Changes to an antibody Fv modelled against a Bacteroides DUF4248 domain

A phenylalanine, followed by a proline and a glycine in a short loop between helices, marked the centre of the site studied on this DUF4248 domain-containing protein from Bacteroides. No affinities were measured: all structures and binding outcomes here were computed predictions.

Target: MITTTEEPAFLIRSYGKGELAALYLPHLHPRSALASFNDWIGRFPGLGTALQQAGLAANARRYTPAQVKLIVGALGEP

Starting Fv: VH: QVQLQQSGPELVRPGASVKMSCKASGYRVDSGFDHWVKQRPGQALEWIGMIVGLFGTTTLNQKFRGKATLNVDKSSNTAYMQLSSLTSEDSAVYYCARVEYGRTYWGQGTTLTVSS VL: DIQMTQSPASLSASVGETVTITCRASENVNDNLTWYQQKQGKSPQLLVYNTDNLGEGVPSRFSGSGSGTQFSLKINSLQPEDFGGYFCQHADDSGVTFGGGTKLEVK

Here is the predicted structure of the unmutated complex.
């Protein structure tokens, strides 16, 4: 039996920070995935600054579509 | 697949400027992060800077402020670096690069020779 | 800025030997350390990211280790294609820093 898998392309939209982290790190506990994902962002040159320029507040719980586009542009799609 | 194709070798005189290109495929420069790196013969890699394609904003290594200017052109999907006021110290191979999580993509390098 | 000090600058070895290259960071970088290989006349290629994760297609004879300020790249049972240059690298939001490099030569 040949299985044809048609997965939707990753959509650029607003995501919860934990929601997006889980897409990149599906094997980690949610708290660990978020912590690791935040660390990845901090390790990528210019990304943290670009996110602030796109309006990311220090206490934000979600990324806007523009911020998601920046993250995907830096890290690749999950 | 991500690929980066750089422009050919340049031979220029001191005091001139040069503009190098890095044509991308497999991603869009207007939503990517593109880096530039210098390597003199027998020397370590030296980070020049990067450009955020979405905003056109750059972060430069302080050593290269006033020397290097970075741009992207979304219609041709190409990143550019211009070097000004060239001296023999600028003779090097220059790479463009794109870094993703767990992967890196490098152009083949552009050799710049600054000679009297 | 974080400084990366790499040693040795050059190293001679024979096929089949095991070698270790070290990299020291000027301050704690946790596991945020990357290794590249660069053969003469070619662009760099990723070997190891986040201290000990092998890049795609990298042979298992390569391994990375370390944490904090001291890191190592180990190459078990050297092959002819392993001779060339090796660089460590650190990156964060403010930029990228490379080590001085190690030239691995055939004895």
């Amino acid at each position: 039996m040949i299985t044809t898998t048609e997965e939707p392309a990753f959509l650029i939209r607003s995501y919860g920070k934990g929601e997006l982290a889980a897409l990149y790190l599906p094997h980690l506990h949610p708290r660990s995935a978020l912590a690791s994902f935040n660390d990845w962002i901090g390790r990528f040159p210019g990304l943290g600054t670009a996110l602030q320029q796109a309006g990311l507040a220090a206490n934000a719980r979600r990324y806007t579509p523009a911020q998601v586009k920046l993250i995907v542009g830096a890290l690749g799609e999950p | 697949q991500v690929q980066l194709q750089q422009s050919g070798p340049e031979l220029v005189r001191p005091g001139a400027s040069v503009k190098m290109s890095c044509k991308a495929s497999g991603y869009r420069v207007d939503s990517g992060f593109d880096h530039w790196v210098k390597q003199r013969p027998g020397q370590a890699l030296e980070w020049i800077g990067m450009i955020v394609g979405l905003f056109g904003t750059t972060t430069l290594n302080q050593k290269f402020r006033g020397k290097a200017t970075l741009n992207v052109d979304k219609s041709s999907n190409t990143a550019y670096m211009q070097l000004s006021s060239l001296t023999s110290e600028d003779s090097a191979v220059y790479y463009c690069a794109r870094v993703e999580y767990g992967r890196t993509y490098w152009g083949q390098g552009t050799t710049l020779t600054v000679s009297s | 800025d974080i400084q990366m000090t790499q040693s040795p600058a050059s190293l001679s070895a024979s096929v089949g030997e095991t070698v270790t290259i070290t990299c020291r960071a000027s301050e704690n970088v946790n596991d945020n350390l990357t290794w590249y290989q660069q053969k003469q006349g070619k662009s760099p290629q990723l070997l190891v990211y986040n201290t000990d994760n092998l890049g795609e297609g990298v042979p298992s004879r390569f391994s990375g280790s370390g944490s904090g300020t001291q890191f190592s790249l180990k190459i078990n049972s050297l092959q002819p294609e392993d001779f060339g240059g090796y660089f460590c690298q650190h990156a964060d939001d403010s930029g990228v820093t490379f080590g001085g490099g190690t030239k691995l030569e055939v004895k």

Residues were numbered sequentially along each chain rather than by an antibody scheme. H: and L: denote the heavy and light chains, and residues without a prefix belong to the target.

In the starting model, H:F33 lay against a largely nonpolar patch formed by F44, L47, A50, L70, G73 and A74. H:H35, L:A91 and L:V96 surrounded P45, while L:D93 hydrogen-bonded to G42 and the stretch from G46 to T49. L:D31, L:N32 and L:N50 engaged R43. Each mutant was built from and compared with the incumbent, the best design up to that point.

(1) L:D93N left predicted binding about the same. In CDR-L3, the aspartate had bonded to the backbone of G42 and G46 through T49, at the start of a helix, where exposed amide groups suit a carboxylate. The neutral asparagine kept only the bonds to G46 and the T49 side chain. That thinner network did not account for the level outcome, and the starting design remained the incumbent.

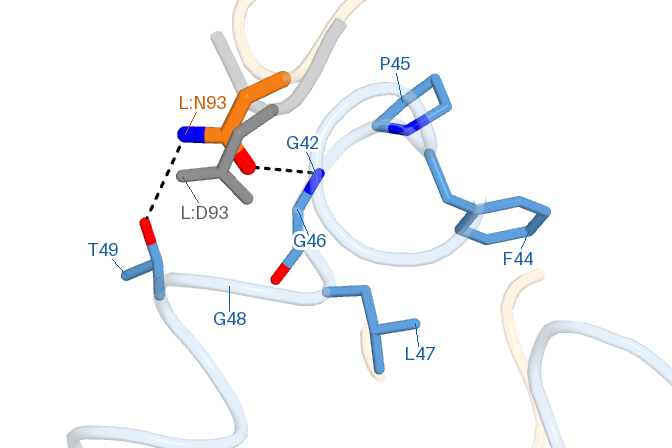
L:D93N beside G42 and F44 through T49, with the old side chain in gray, the new one in orange and target residues in blue. These views use one predicted model apiece and draw its polar contacts as dashes; the discussion ignores those that don't recur across predictions.

(2) H:F55Y was predicted to be harmless, though no improvement. The CDR-H2 phenylalanine had packed against Q53, A54 and L70, and tyrosine retained the latter two. Contacts from H:F33 to A50 and H:V99 to F44 also lapsed. The ring apparently served much as before, while the hydroxyl found no partner. The change was not kept.

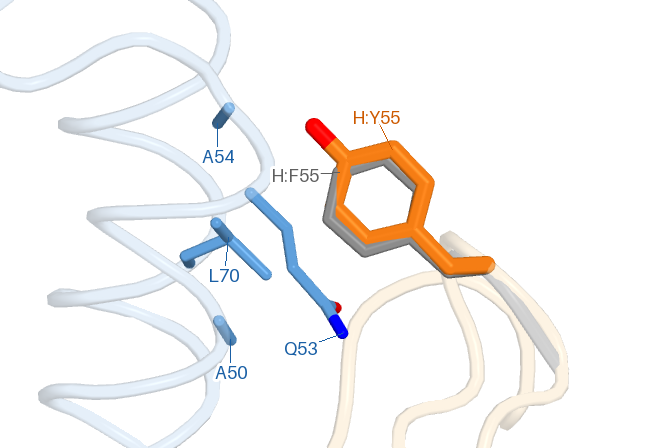
H:F55Y with A50, Q53, A54 and L70.

(3) H:T57F was predicted to strengthen binding. The CDR-H2 threonine had only grazed Q53, whereas phenylalanine covered A50, Q53 and A54. Small alanines leave room on a helix face for a flat ring, and burying that surface probably outweighed the loss of contacts from H:S31 to K69, H:F55 to Q53 and H:R98 to G73. This mutant became the incumbent.

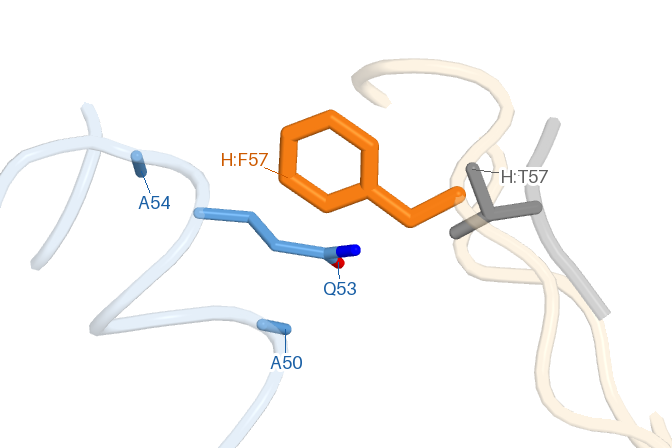
H:T57F with A50, Q53 and A54.

(4) L:D93N, now alongside H:F57, produced neither a predicted gain nor a loss. Asparagine bonded to G42, G48 and T49 but gave up G46 and L47. The backbone of neighbouring L:D92 picked up G46, which may have compensated. The aspartate was retained.

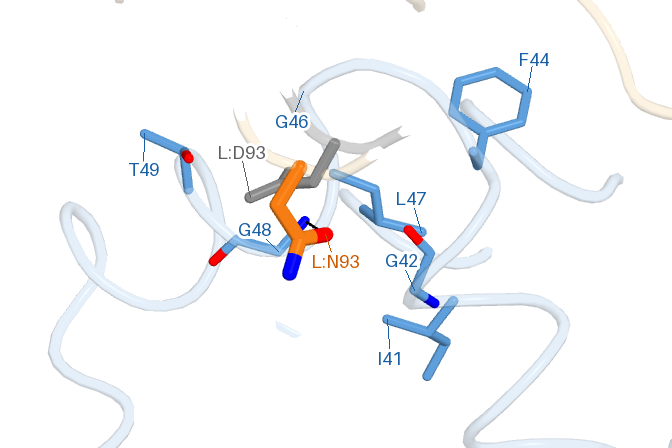
L:D93N with I41, G42, F44 and G46 through T49.

(5) H:F55L gave a poorer predicted binder. Leucine kept L70 but traded A54 for A50, and both H:F33 and H:F57 lost their hold on A50. H:F57 gained T49 and H:R98 regained its bond to G73, yet the branched side chain seemed to fit less well than the ring among these neighbours. The incumbent stood.

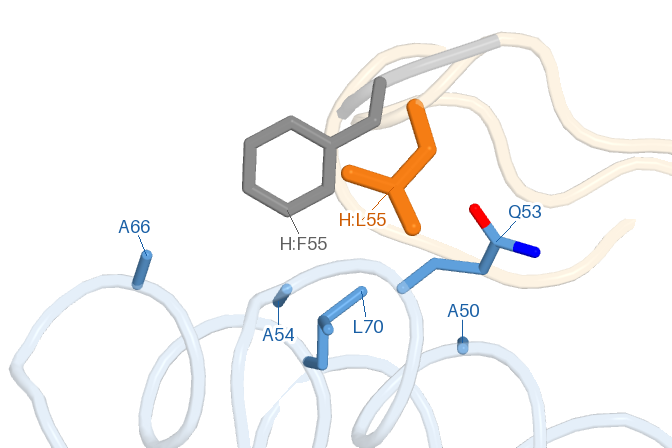
H:F55L with A50, Q53, A54, A66 and L70.

(6) H:D30E+H:Y101N+L:D92S outperformed the incumbent in silico and replaced it. In CDR-H3, H:Y101 had packed on L75 and made a backbone hydrogen bond with A74. Asparagine instead bonded to the backbones of G73 and E77, while H:G102 bonded to G73 and H:V99 reached A74. A small polar residue plausibly suited the exposed backbone at this helix end. H:E30 made no persistent contact and L:S92 only brushed the G42 to G46 segment, as before, but no change was tested alone, so the gain belonged to the set.

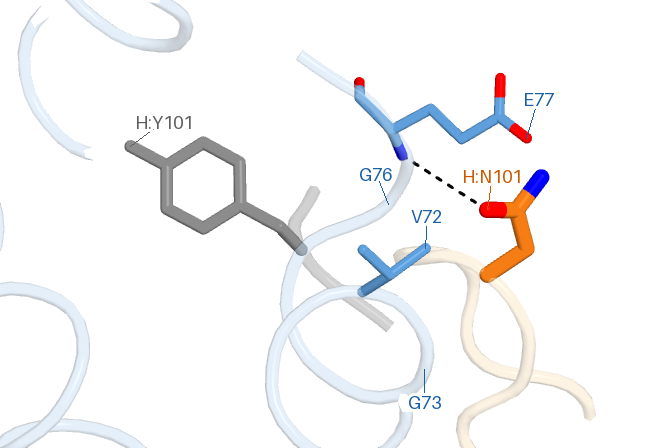
H:Y101N with V72, G73, G76 and E77, the old binder superimposed on the new pose.

(7) H:V99T was predicted to weaken binding. The CDR-H3 valine had packed on both F44 and A74, and threonine held only F44. The two side chains have nearly the same shape, but a hydroxyl in place of a methyl may have sat less well against the nonpolar patch in this background. The mutant was set aside.

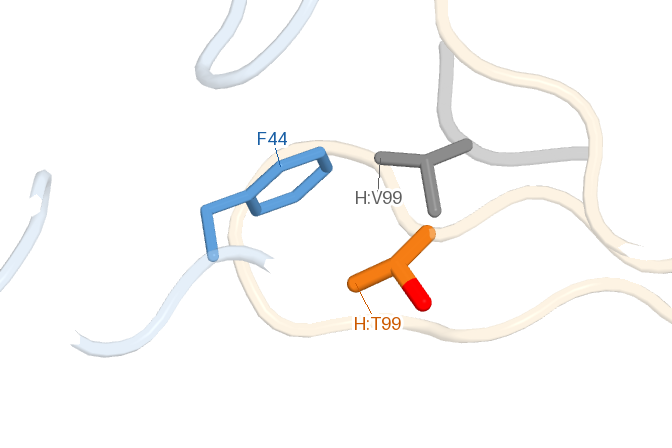
H:V99T with F44, the old binder superimposed on the new pose.

(8) H:F33S+H:F55L+H:F57L+L:N32T brought a large predicted loss and was discarded. No reliable pose emerged, so new contacts could not be read. The changes removed the rings that had covered the F44 patch, L70 and the helix face from A50 to A54, and altered a residue resting on R43. Losing so much aromatic surface was a likely cause, though the individual shares were unknown.

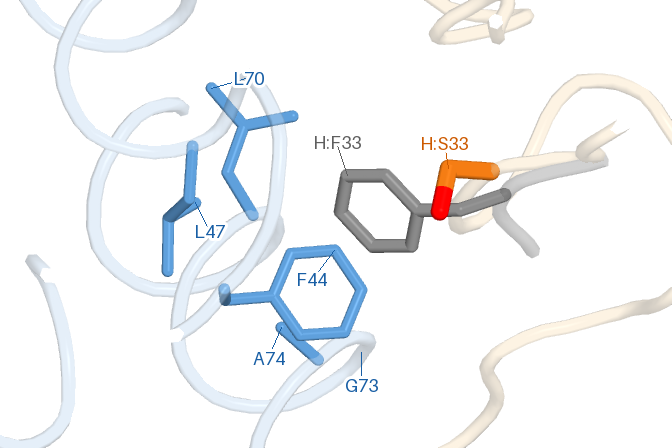
H:F33S with F44, L47, L70, G73 and A74, the mutant superimposed on the earlier design's pose.

(9) H:F55E underperformed by a wide margin in silico. Where phenylalanine had packed against A54 and L70, glutamate made no lasting contact. CDR-H3 also loosened: H:V99 left A74, H:N101 lost E77, and H:G102 moved its bond from G73 to A74. With these neighbours, the charged side chain apparently supplied nothing to replace the ring's packing. The incumbent was unchanged.

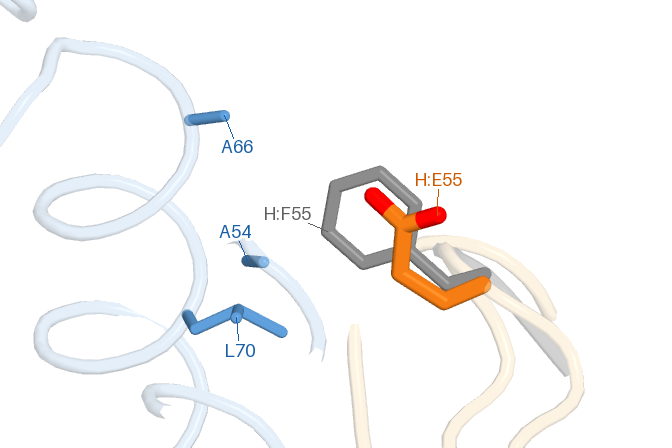
H:F55E with A54, A66 and L70.

(10) H:N101V+L:N50E+L:D93Q was predicted to be very harmful and was not adopted. H:V101 packed on W40 and L75 instead of bonding to G73 and E77, and H:V99 lost F44 and A74. In CDR-L2, L:E50 bonded to W40 rather than R43, despite its complementary charge. The longer L:Q93 reached I41 but no longer bonded to L47 or T49. Any of these disturbed anchors could have contributed.

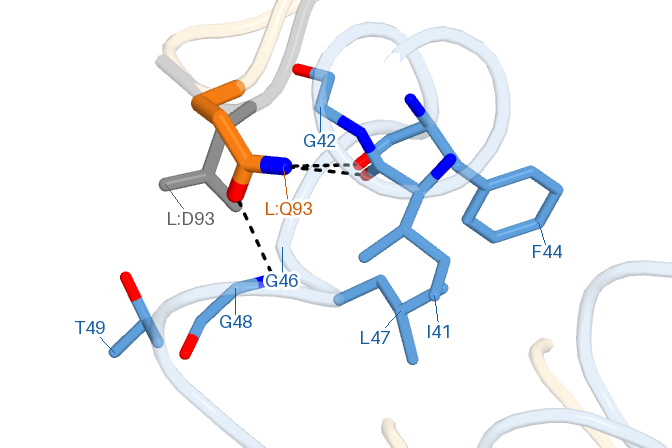
L:D93Q with I41, G42, F44 and G46 through T49.

(11) H:V52S+H:F55P+L:G95D yielded a much poorer predicted binder. H:P55 lost the packing on A54 and L70, H:S52 only skimmed L70, and L:D95 lacked even the glycine's slight contact with P45. Both H:F33 and H:N101 came away from G73. Proline may also have constrained CDR-H2, although its effect was not isolated. None of the changes was kept.

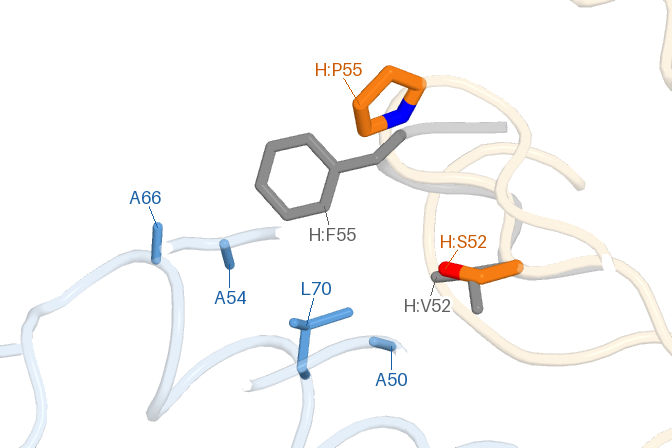
H:F55P+H:V52S with A50, A54, A66 and L70.

(12) L:V29I made essentially no difference to predicted binding. Neither residue at this CDR-L1 position held a steady contact with the target, so the extra carbon presumably had little to act on. Valine stayed.

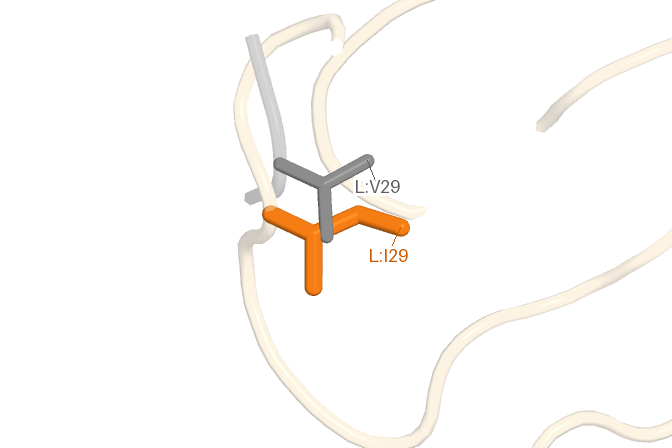
L:V29I, with no target residue near enough to be drawn.

(13) H:L54N+H:T59F+H:G102R+L:A91G was predicted to weaken binding sharply. H:N54 gave up the leucine's packing on K69 and L70, and L:G91 made only glancing contact with P45. H:F59 gained T49, A50 and Q53, and H:R102 gained W40 and L75, but the CDR-H3 bonds to G73 and E77 disappeared. The added bulk seemingly did not repay the lost fit, and the mutant was dropped.

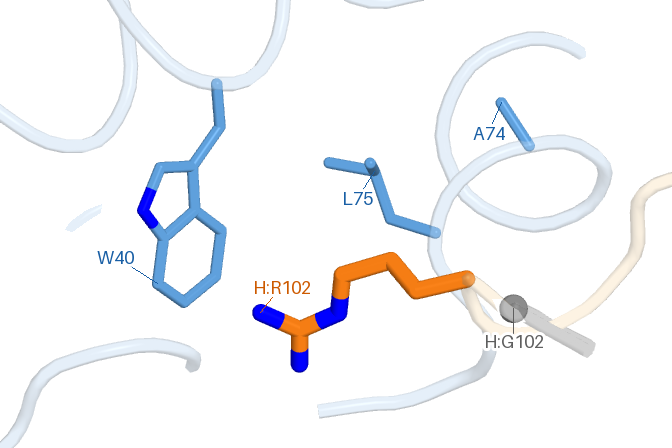
H:G102R with W40, A74 and L75, the old binder superimposed on the new pose.

(14) L:D93N, made this time on mutant 6, resulted in a predicted loss. Asparagine retained all of the aspartate's hydrogen-bond partners and lost only the packing on G48, so the contacts explained little. The carboxylate may have suited the helix start better, but the same change had been neutral in earlier backgrounds, making any such preference context dependent. L:D93 was kept.

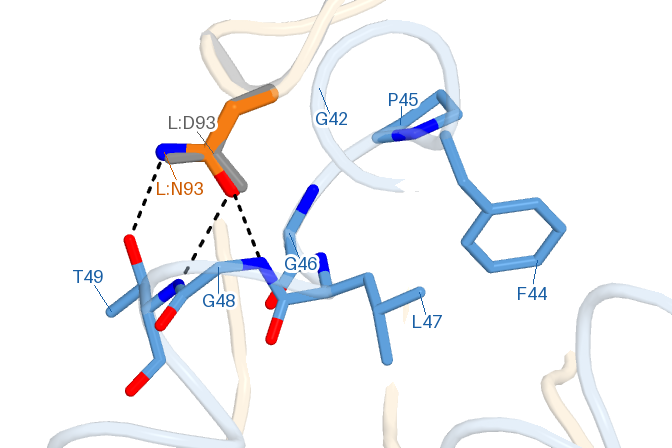
L:D93N with G42 and F44 through T49.

(15) H:H35W+H:N101M+L:N32Y+L:N50Q fell far below the incumbent in silico and was rejected. H:W35 still met P45, L:Y32 added a bond to D39 and packing on G42, and L:Q50 still bonded to R43. However, H:M101 lay against R43 and F44 instead of bonding to G73 and E77. The pose shifted, separating H:F55 from L70, H:V99 from A74 and H:G102 from G73. Together, the larger side chains may have crowded the site.

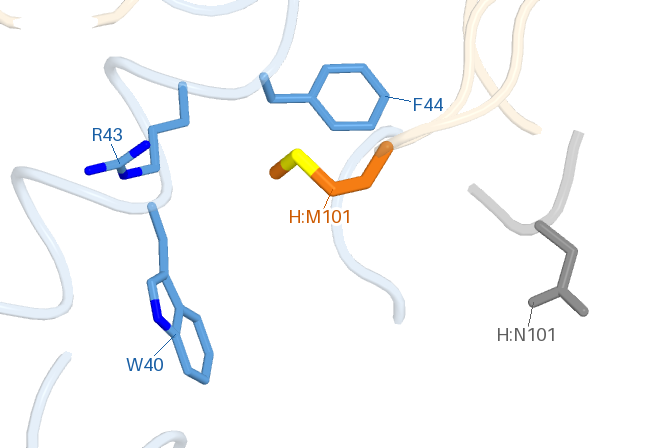
H:N101M with W40, R43 and F44, the old binder superimposed on the new pose.

(16) H:V52T+H:F55E+H:V99T+L:N30K was a better predicted binder and became the incumbent. H:T52 packed on L70, which valine had barely reached, and H:E55 kept L70 while giving up A54. H:T99 held both F44 and A74, and L:K30, like the asparagine before it, only brushed R43. H:H35 gained F44 and H:T59 gained G46, while H:L54 lost L70. H:F55E and H:V99T had each been predicted to be harmful alone, but here kept contacts they had then lost. The combination may have seated the heavy chain differently, and no single change could be credited.

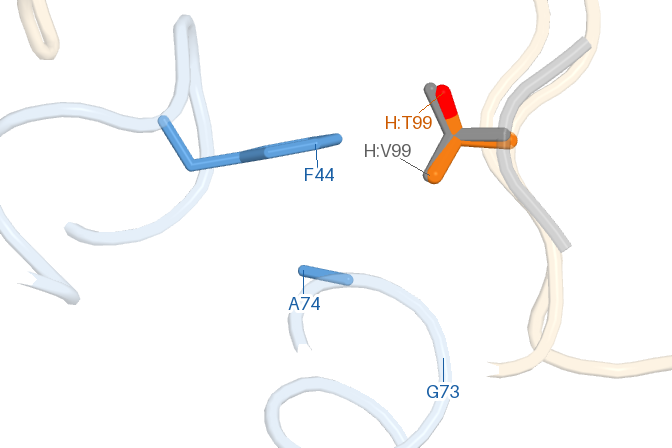
H:V99T with F44, G73 and A74.

(17) H:T59N+H:N101D+L:N32V+L:D93Y led to a severe predicted loss and was not carried forward. The complex could not be modelled with confidence. The replaced residues had engaged G46, the G73 and E77 backbones, R43 and the helix start. Tyrosine would be hard to fit where L:D93 had sat, and H:D101 might repel E77, but both explanations remained conjecture.

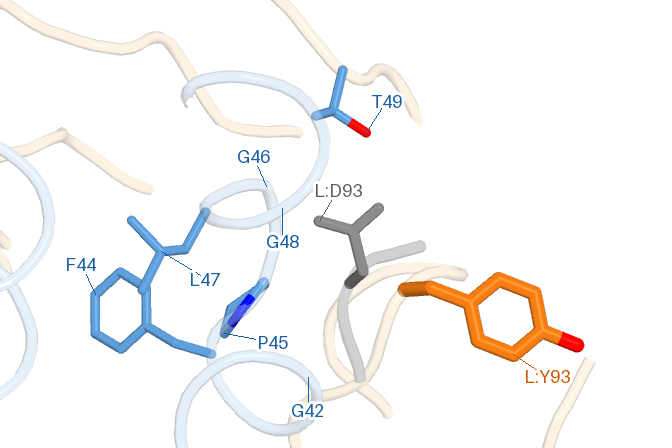
L:D93Y with G42 and F44 through T49, the mutant superimposed on the earlier design's pose.

(18) H:F33Q was predicted to weaken binding. The CDR-H1 ring had spanned F44, L47, L70, G73 and A74, whereas glutamine reached only F44 and A74. H:H35 also lost F44, and H:G102 its bond to G73. A flexible polar side chain appeared unable to fill this hydrophobic patch, and phenylalanine was retained.

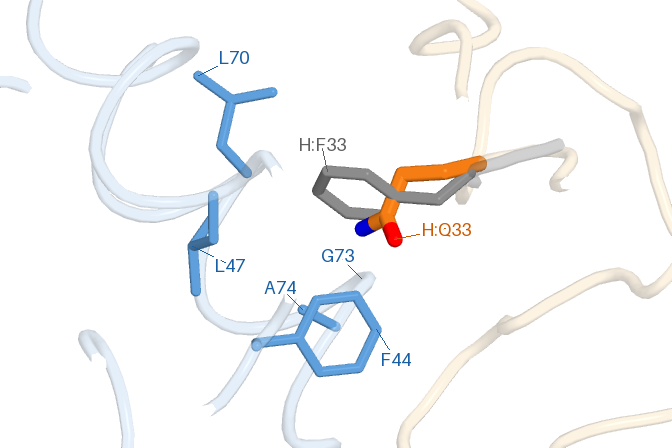
H:F33Q with F44, L47, L70, G73 and A74.

Mutant 16 was the best design overall, a much better predicted binder than the starting Fv, with a confidently modelled interface. It carried H:D30E+H:V52T+H:F55E+H:T57F+H:V99T+H:Y101N+L:N30K+L:D92S.

Final Fv: VH: QVQLQQSGPELVRPGASVKMSCKASGYRVESGFDHWVKQRPGQALEWIGMITGLEGFTTLNQKFRGKATLNVDKSSNTAYMQLSSLTSEDSAVYYCARTENGRTYWGQGTTLTVSS VL: DIQMTQSPASLSASVGETVTITCRASENVKDNLTWYQQKQGKSPQLLVYNTDNLGEGVPSRFSGSGSGTQFSLKINSLQPEDFGGYFCQHASDSGVTFGGGTKLEVK

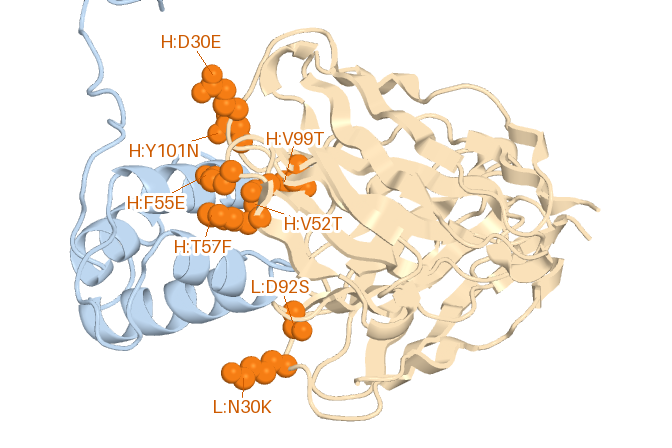
The final complex, with the target in pale blue, the binder in pale orange and side chains that differ from the start as orange spheres.

For this target, the predictions favored aromatic packing flanked by backbone hydrogen bonds. Phenylalanine was preferred at H:33, on the patch around F44 and L70, and at H:57, across A50, Q53 and A54. Compact polar residues suited the helix ends: aspartate at L:93 by G46 to T49, and asparagine at H:101, followed by H:G102, by G73 and E77. The best design also retained H:H35, L:A91 and L:V96 around P45, and L:D31, L:N32 and L:N50 around R43, although none was varied alone.

Preferences at H:55 and H:99 depended on context. Among single changes, the predictions favored keeping an aromatic ring and valine respectively, while glutamate and threonine succeeded only together and alongside H:T52 and L:K30. The predictions argued against polar replacements for H:F33 and against combinations that stripped the aromatic rings or put bulky or nonpolar residues at L:93, H:101 or H:102, where new packing came at the expense of hydrogen bonds or no reliable pose remained.